# Edits to a minibinder against a bacterial DUF960 domain-containing protein

The binder covered an exposed β-strand and the neighboring helical surface of its target, a bacterial DUF960 domain-containing protein. All structures and binding effects described here were computed rather than measured.

Target sequence: MAFSNTRRRYASFDTVASIPGEVIDAFWFIIDHHLKGVFPLETIINFDLVNSGNLLSIRFSQDNSPTTILVDFGYPFNPEWPLHYRAVDNMGRETIMTAREM

Starting 84-residue binder: NPLSPGFAERLRAFRERNLRRKAERTPDGRAIYFYRDAEGNEVQVVDAFGEPFSPASDEEYARAVAETLRLSDEEYEELLRALQ

In silico complex, binder last:
Amino acid sequence: MAFSNTRRRYASFDTVASIPGEVIDAFWFIIDHHLKGVFPLETIINFDLVNSGNLLSIRFSQDNSPTTILVDFGYPFNPEWPLHYRAVDNMGRETIMTAREM
Amino acid sequence: NPLSPGFAERLRAFRERNLRRKAERTPDGRAIYFYRDAEGNEVQVVDAFGEPFSPASDEEYARAVAETLRLSDEEYEELLRALQ
Repeated sequence: MAFSNTRRRYASFDTVASIPGEVIDAFWFIIDHHLKGVFPLETIINFDLVNSGNLLSIRFSQDNSPTTILVDFGYPFNPEWPLHYRAVDNMGRETIMTAREM
Repeated sequence: NPLSPGFAERLRAFRERNLRRKAERTPDGRAIYFYRDAEGNEVQVVDAFGEPFSPASDEEYARAVAETLRLSDEEYEELLRALQ
């Protein structure tokens, strides 16, 4: 089960330079509090930034499952942000990357 | 020139992240960069291949930031000054 045994976390430079740390923290919050232990996660999962009335929402999805979750945050949305990210688990090494990097 | 309010905010937020260099090096001697999240956990910065993000100089670091954020020449020089 992916993301179940976190050893170390990483973020790509493209991610770190593109969005605030609070947005990156939101990806980890979703994994830790909404996803792991709830249903099976793939080794690559998708996050999409969504403009919900000028506030940030984040959509989780997986390529091989119809399950999707949308989580609302009270954080201002910035239209300059890249919208698509992935979280990758490689044997406990968990990395956030922009989709354009992959 | 980044005239968009969203672009200016991304640059400010990036500067406030305050990326740090670890004393530790990779086995092949490359620098390791990280930041601390809101809970104090270290998050290591990597390149597109998952290898340590390790620019050879402050100038290379500043160019990587400027390219990603599409900084003006003036903003690039300001960033470079702050790193020194």

Binder strand 3 paired with the target strand through backbone hydrogen bonds from Gln44 and Val46. Around it, binder side chains from helices 1 and 2, the sheet and a loop met target Phe13, Val16 and Ala17. Each variant was made from, and compared with, the baseline, meaning the best design up to that point. Edits always refer to the binder.

## 1. F14I, R17H, A48L and F53S

The predicted effect of F14I, R17H, A48L and F53S on binding was strongly detrimental. In binder helix 1, Phe14 had covered target Phe13, Val16 and Ala17, while Arg17 had hydrogen-bonded to the target backbone. Binder loop residues Ala48 and Phe53 had met target Glu101 and Phe13, respectively. No reliable pose emerged, possibly because aromatic cover was lost, and the edits were dropped.

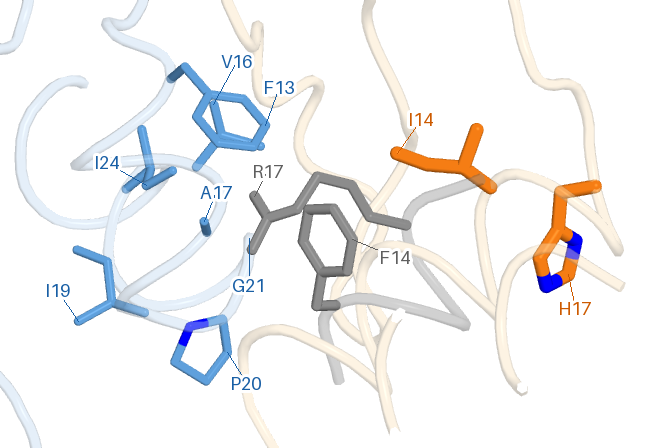
R17H and F14I overlaid on the earlier pose near target Phe13, Val16, Ala17 and Pro20, with old side chains gray, new ones orange and target residues blue. Here and below, any dashes link polar atoms that lie close in one sampled model; the text counts only contacts that most of the models share.

## 2. F53W

Under F53W, predicted binding to the target was better. This loop position lay against target Phe13 before and after, and the larger indole ring may have covered it more fully. Although binder Arg17 lost contact with target Pro20, and binder Val43 with target Ala11, the variant became the baseline.

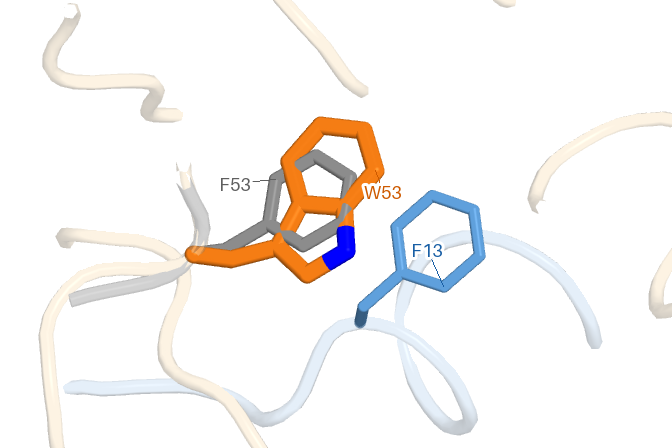
F53W beside target Phe13.

## 3. F7Y and R17W

The F7Y and R17W variant showed improved binding in the prediction, and both helix 1 edits were kept. Neither position held a steady contact in the baseline. Binder Tyr7 still had none, but Trp17 settled against target Phe13 and Val16, making added hydrophobic burial a plausible explanation. Binder Arg10 and Glu42 also gained salt bridges to target Glu80 and Arg8, respectively, and binder Thr68 a hydrogen bond to target Asp14.

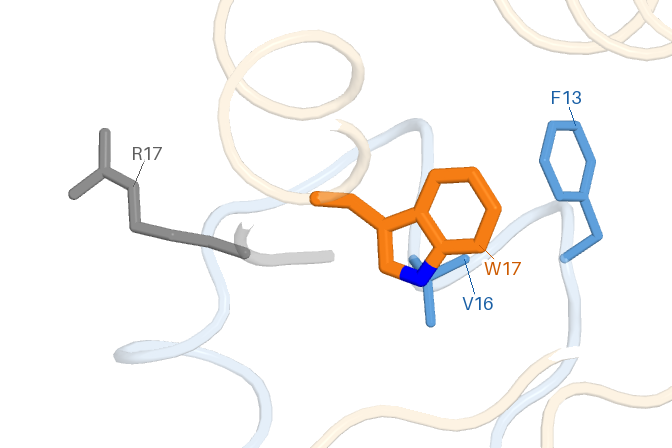
R17W beside target Phe13 and Val16.

## 4. V46Y and T68E

On this prediction, V46Y with T68E would make binding much weaker. Binder Val46 had rested on target Tyr10 and Ser12, while Thr68, in binder helix 2, had hydrogen-bonded to target Asp14. The variant could not be placed reliably and was discarded. Tyrosine may have crowded the paired strands, or the aspartate may have repelled the new glutamate.

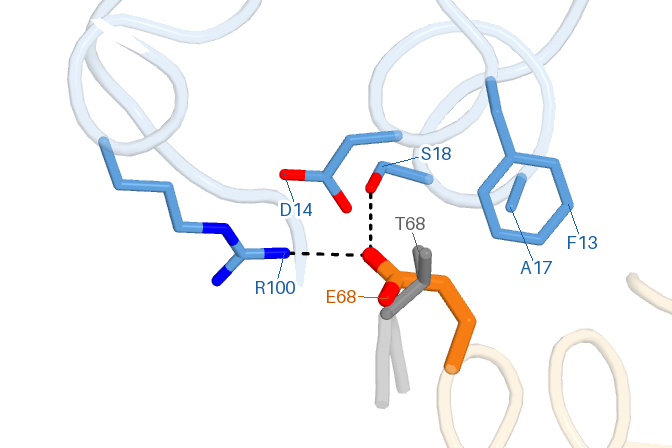
T68E near target Asp14, Ala17 and Arg100.

## 5. A64I

With A64I swapped in, the design ended up a weaker predicted binder, and the baseline stood. This helix 2 position still touched target Phe13, but binder Thr68 exchanged its contacts with target Asp14 for one with that same phenylalanine. The bulkier, branched side chain may have shifted the helix.

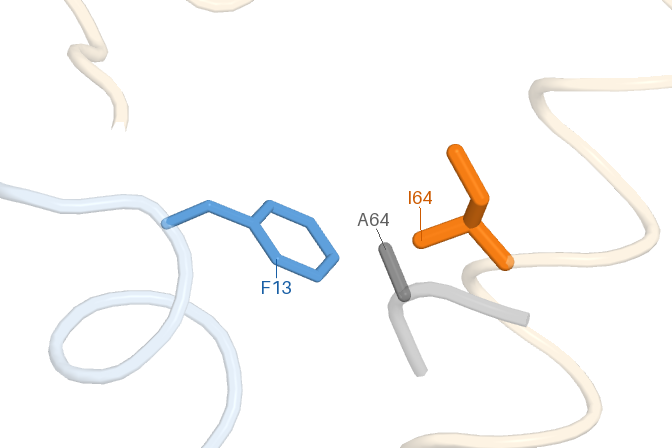
A64I beside target Phe13.

## 6. E9D, D37G and A64K

The modelled interaction made by the E9D, D37G and A64K variant lost strength against the baseline, which was retained. Binder Asp9 lacked its predecessor's faint contact with target Asn78, and binder Gly37 removed a like charge near target Asp25. Binder Lys64 only grazed target Phe13, and the salt bridge to target Arg8 disappeared. A charged lysine probably suited the aromatic surface poorly, although it was not tested alone.

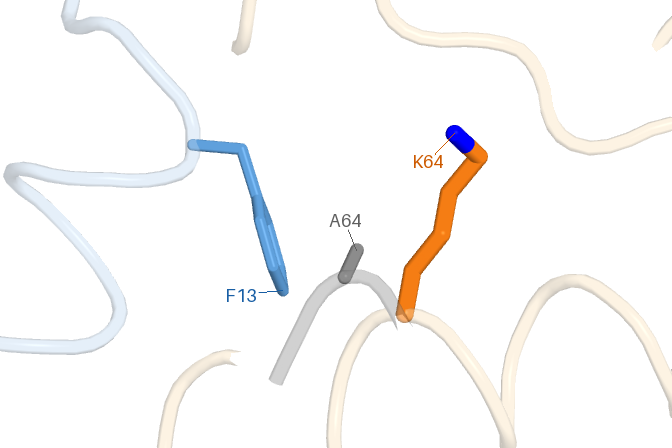
A64K beside target Phe13.

## 7. D47H

The computed effect of D47H on binding was severely detrimental, and aspartate stayed. Binder Asp47, in the loop after strand 3, had only brushed target Ser12, Met97 and Glu101, yet histidine left no dependable pose. Such light contacts did not explain so large a loss.

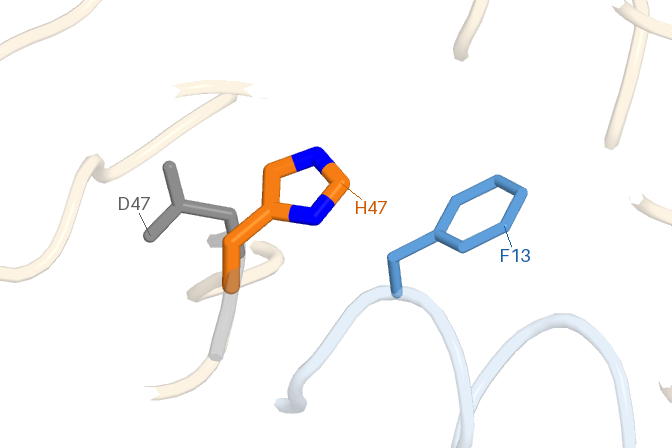
D47H near target Phe13.

## 8. L19S and V46I

Under L19S and V46I, predicted binding was worse, so the pair was set aside. Binder Ile46 preserved the strand pairing and the contacts with target Tyr10 and Ser12, while position 19 in binder helix 1 had no stable target contact either way. Binder Val65 lost touch with target Phe13, but the contacts did not reveal which edit was responsible.

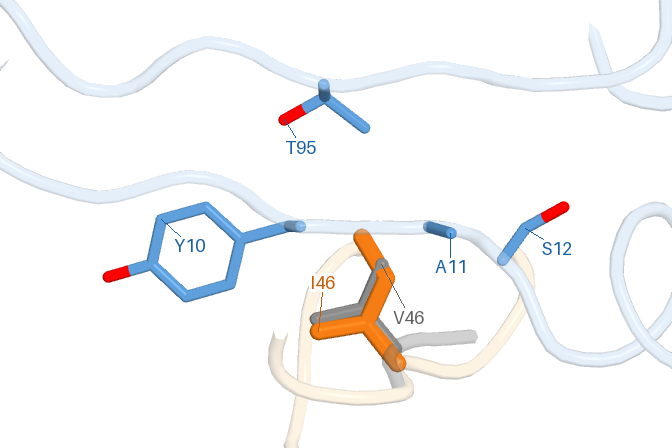
V46I near target Tyr10, Ala11, Ser12 and Thr95.

## 9. F34D and T68Q

The F34D and T68Q variant showed reduced predicted binding and was not kept. Binder Gln68 still hydrogen-bonded to target Asp14, but the backbone bond to target Arg100 was gone. In binder strand 2, Asp34 lacked phenylalanine's glancing contact with target Arg8, which also lost its salt bridge. Binder Trp17 and Val45 both left target Val16. Aspartate, a poor strand former, may have unsettled the sheet.

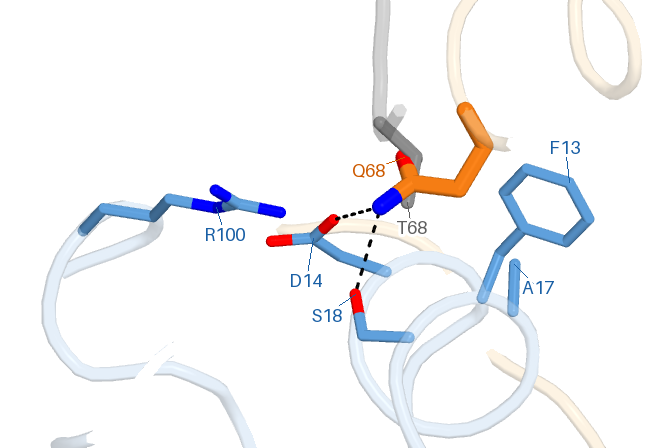
T68Q near target Phe13, Asp14, Ala17 and Arg100.

## 10. V46T

On this prediction, V46T would make binding far weaker, and valine remained. Binder Thr46 kept the backbone bonds and the contact with target Tyr10 but lost target Ser12, while binder Thr68 lost its hydrogen bonds to target Asp14 and Arg100. Threonine resembles valine in shape but replaces a methyl with a hydroxyl, suggesting that this site favored a nonpolar side chain.

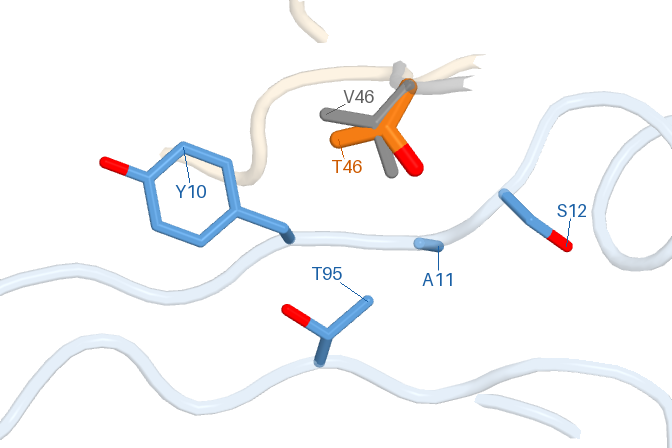
V46T near target Tyr10, Ala11, Ser12 and Thr95.

## 11. E9P and E16H

Swapping in E9P and E16H gave a weaker predicted binder, and neither helix 1 edit was retained. Binder His16 removed a like charge near target Glu22, and binder Pro9 gave up a marginal contact with target Asn78. Elsewhere, contacts with target Val16 and Asp14 were lost. Proline may have distorted the helix, outweighing any electrostatic relief.

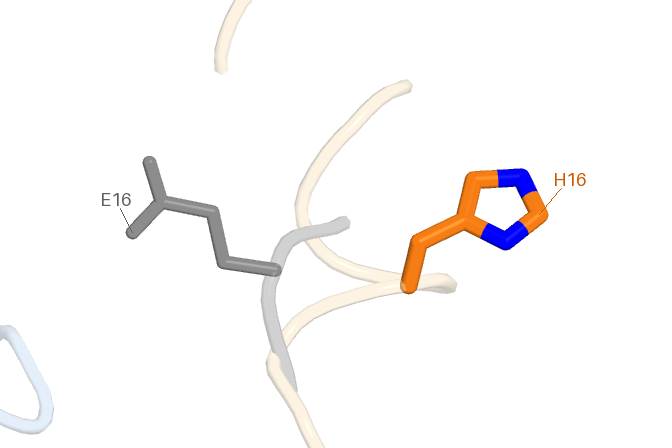
E16H, with the old binder overlaid on the new pose and no target residue near enough to draw.

## 12. R25L, R36E, V46I and D47N

The modelled interaction made by the R25L, R36E, V46I and D47N variant gained strength over the baseline, and all four edits were carried forward. Binder strand positions 25 and 36 had no steady target contacts before or after. Binder Ile46 kept valine's contacts and also reached target Thr95, while binder Asn47 removed a negative charge that had lain near target Glu101. Because V46I also appeared in the unfavorable variant 8, any benefit from it seemed to depend on the accompanying edits.

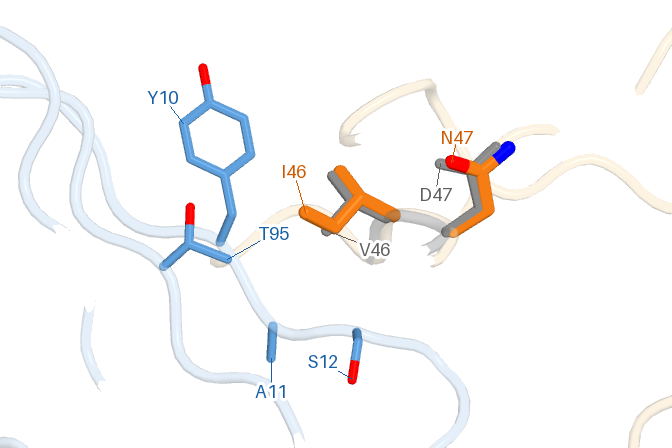
V46I and D47N near target Tyr10, Ser12 and Thr95.

## 13. R12N, Y35E, V43A and V65M

The predicted effect of R12N, Y35E, V43A and V65M on binding was highly detrimental, and the baseline stood. Binder Arg12 had made no lasting contact. However, binder Tyr35 had met target Val16, binder Val43 had lain along target Arg9 to Ala11, and binder Val65 had touched target Phe13. Disturbing these largely nonpolar contacts together may explain why no credible pose remained.

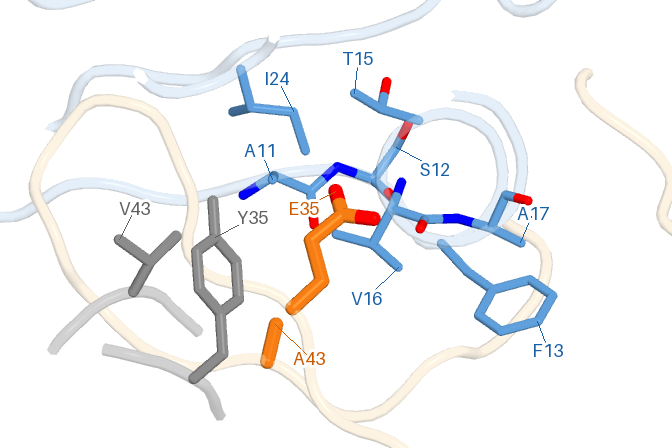
Y35E and V43A overlaid on the earlier pose near target Ala11, Phe13 and Val16.

## 14. A13Y, I46A and A48R

Under A13Y, I46A and A48R, computed binding was much worse, and the edits were discarded. Binder Ala13 had fitted against target Ser18, Ile19 and Pro20, and binder Ala48 against target Glu101. Large replacements may have crowded these sites, while alanine at binder position 46 would offer little cover for the target strand. With no trustworthy pose, these causes could not be separated.

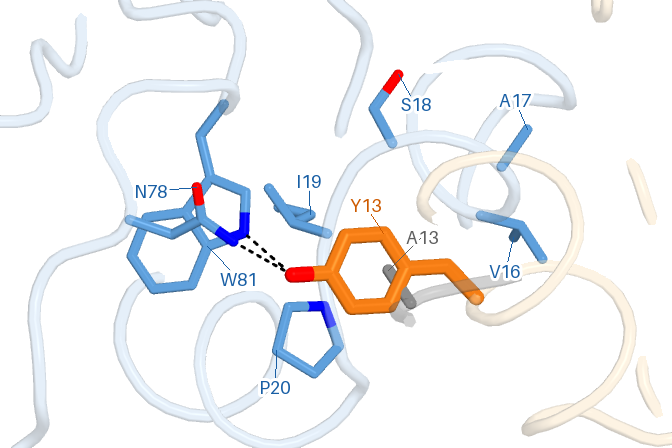
A13Y near target Ser18, Ile19 and Pro20.

## 15. Y35E and E39V

The Y35E and E39V variant showed greatly reduced predicted binding and was dropped. No reliable pose was found, although binder Val39 removed a loop charge near target Asp32. In binder strand 2, glutamate replaced a ring that had covered target Val16. Both variants containing Y35E fared very poorly, suggesting that charge was unwelcome there, but neither isolated it.

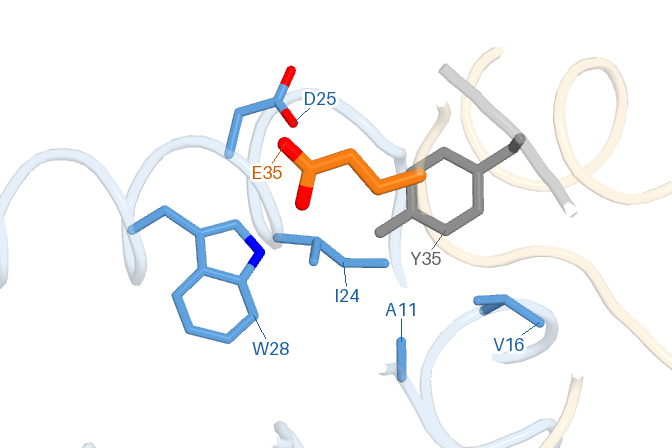
Y35E overlaid on the earlier pose near target Val16, Ile24 and Asp25.

## 16. V45L

On this prediction, V45L would make binding much weaker, so valine stayed. In binder strand 3, Val45 had touched both target Phe13 and Val16, whereas leucine reached only the latter. Contacts with target Pro20, Glu80 and Arg100 were also lost. Leucine is hydrophobic too, so its length or branching probably spoiled a close fit.

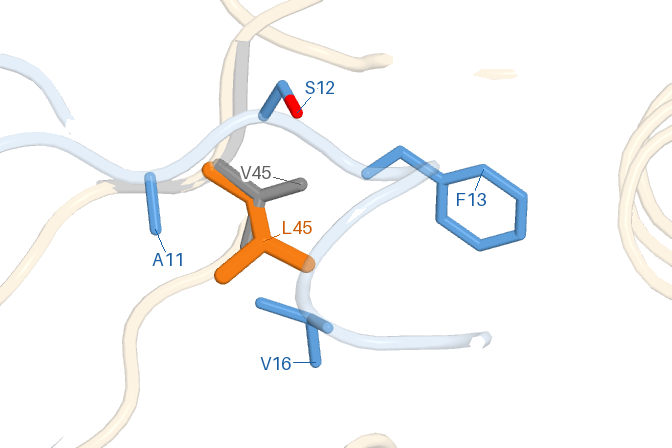
V45L beside target Phe13 and Val16.

## 17. K22R, Y61M and A82E

With K22R, Y61M and A82E swapped in, the design ended up a stronger predicted binder and became the baseline. These positions, in strand 1, helix 2 and helix 3, had no persistent target contact before or after. Binder Phe14 regained contact with target Phe13 and Ala17, hinting at an indirect adjustment that could not be assigned to one edit.

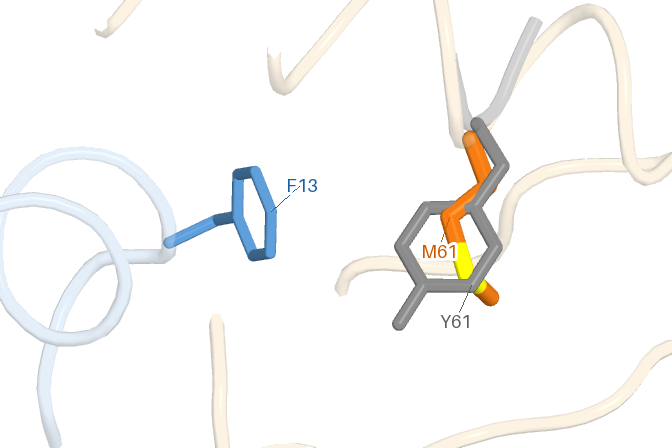
Y61M near target Phe13.

## 18. E9I, F34I, D37P and I46S

The modelled interaction made by the E9I, F34I, D37P and I46S variant lost a great deal of strength against the baseline, which was kept. No dependable pose emerged. Binder Ile9 could not reproduce glutamate's hydrogen bond to target Asn78, and binder Ser46 removed nonpolar bulk beside target Tyr10, Ser12 and Thr95. Binder Phe34 had only skimmed target Arg8, but Pro37 may have disrupted binder strand 2.

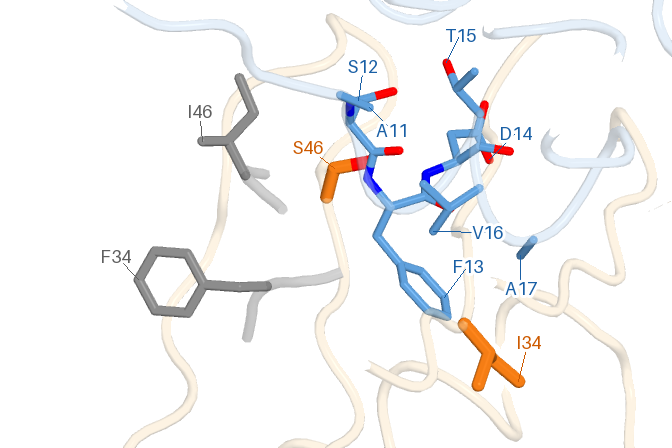
I46S and F34I overlaid on the earlier pose near target Ala11, Ser12 and Phe13.

## What the target favored

The best design was variant 17, with far better predicted binding than the start and a confidently modelled interface. It carried F7Y, R17W, K22R, R25L, R36E, V46I, D47N, F53W, Y61M and A82E.

Final sequence: NPLSPGYAERLRAFREWNLRRRAELTPDGRAIYFYEDAEGNEVQVINAFGEPWSPASDEEMARAVAETLRLSDEEYEELLRELQ

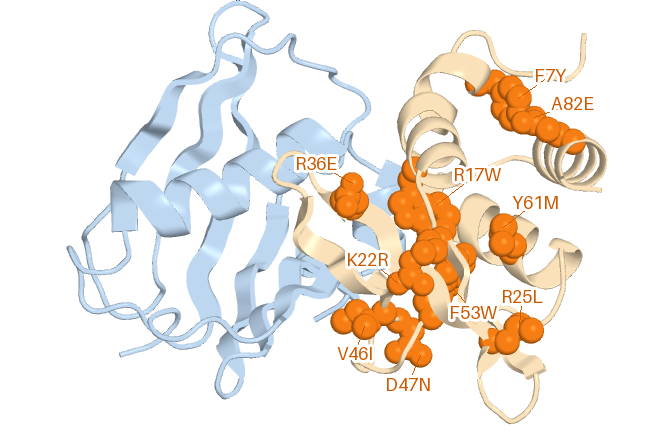
The final complex, with the target pale blue, the binder pale orange and side chains differing from the start shown as orange spheres.

The predictions favored a binder that paired with the target strand through the backbone of positions 44 and 46 and enclosed target Phe13 and Val16 in closely fitted hydrophobic side chains. Single edits to the binder supported tryptophan at 53, valine at 45, a small alanine at 64 and a nonpolar residue at 46, where valine and isoleucine both served. Combined edits suggested, less firmly, aromatics at 14, 17 and 35, alanine at 13 and valine at 43. At the polar rim, favored designs linked binder Thr68 to target Asp14 and binder Glu42 to target Arg8.

The predictions disfavored a polar side chain at binder position 46, extra bulk at 45 or 64, and histidine at 47. Glutamate at 35 or 68 and proline within helix 1 or strand 2 also appeared best avoided, although each was tested only alongside other edits.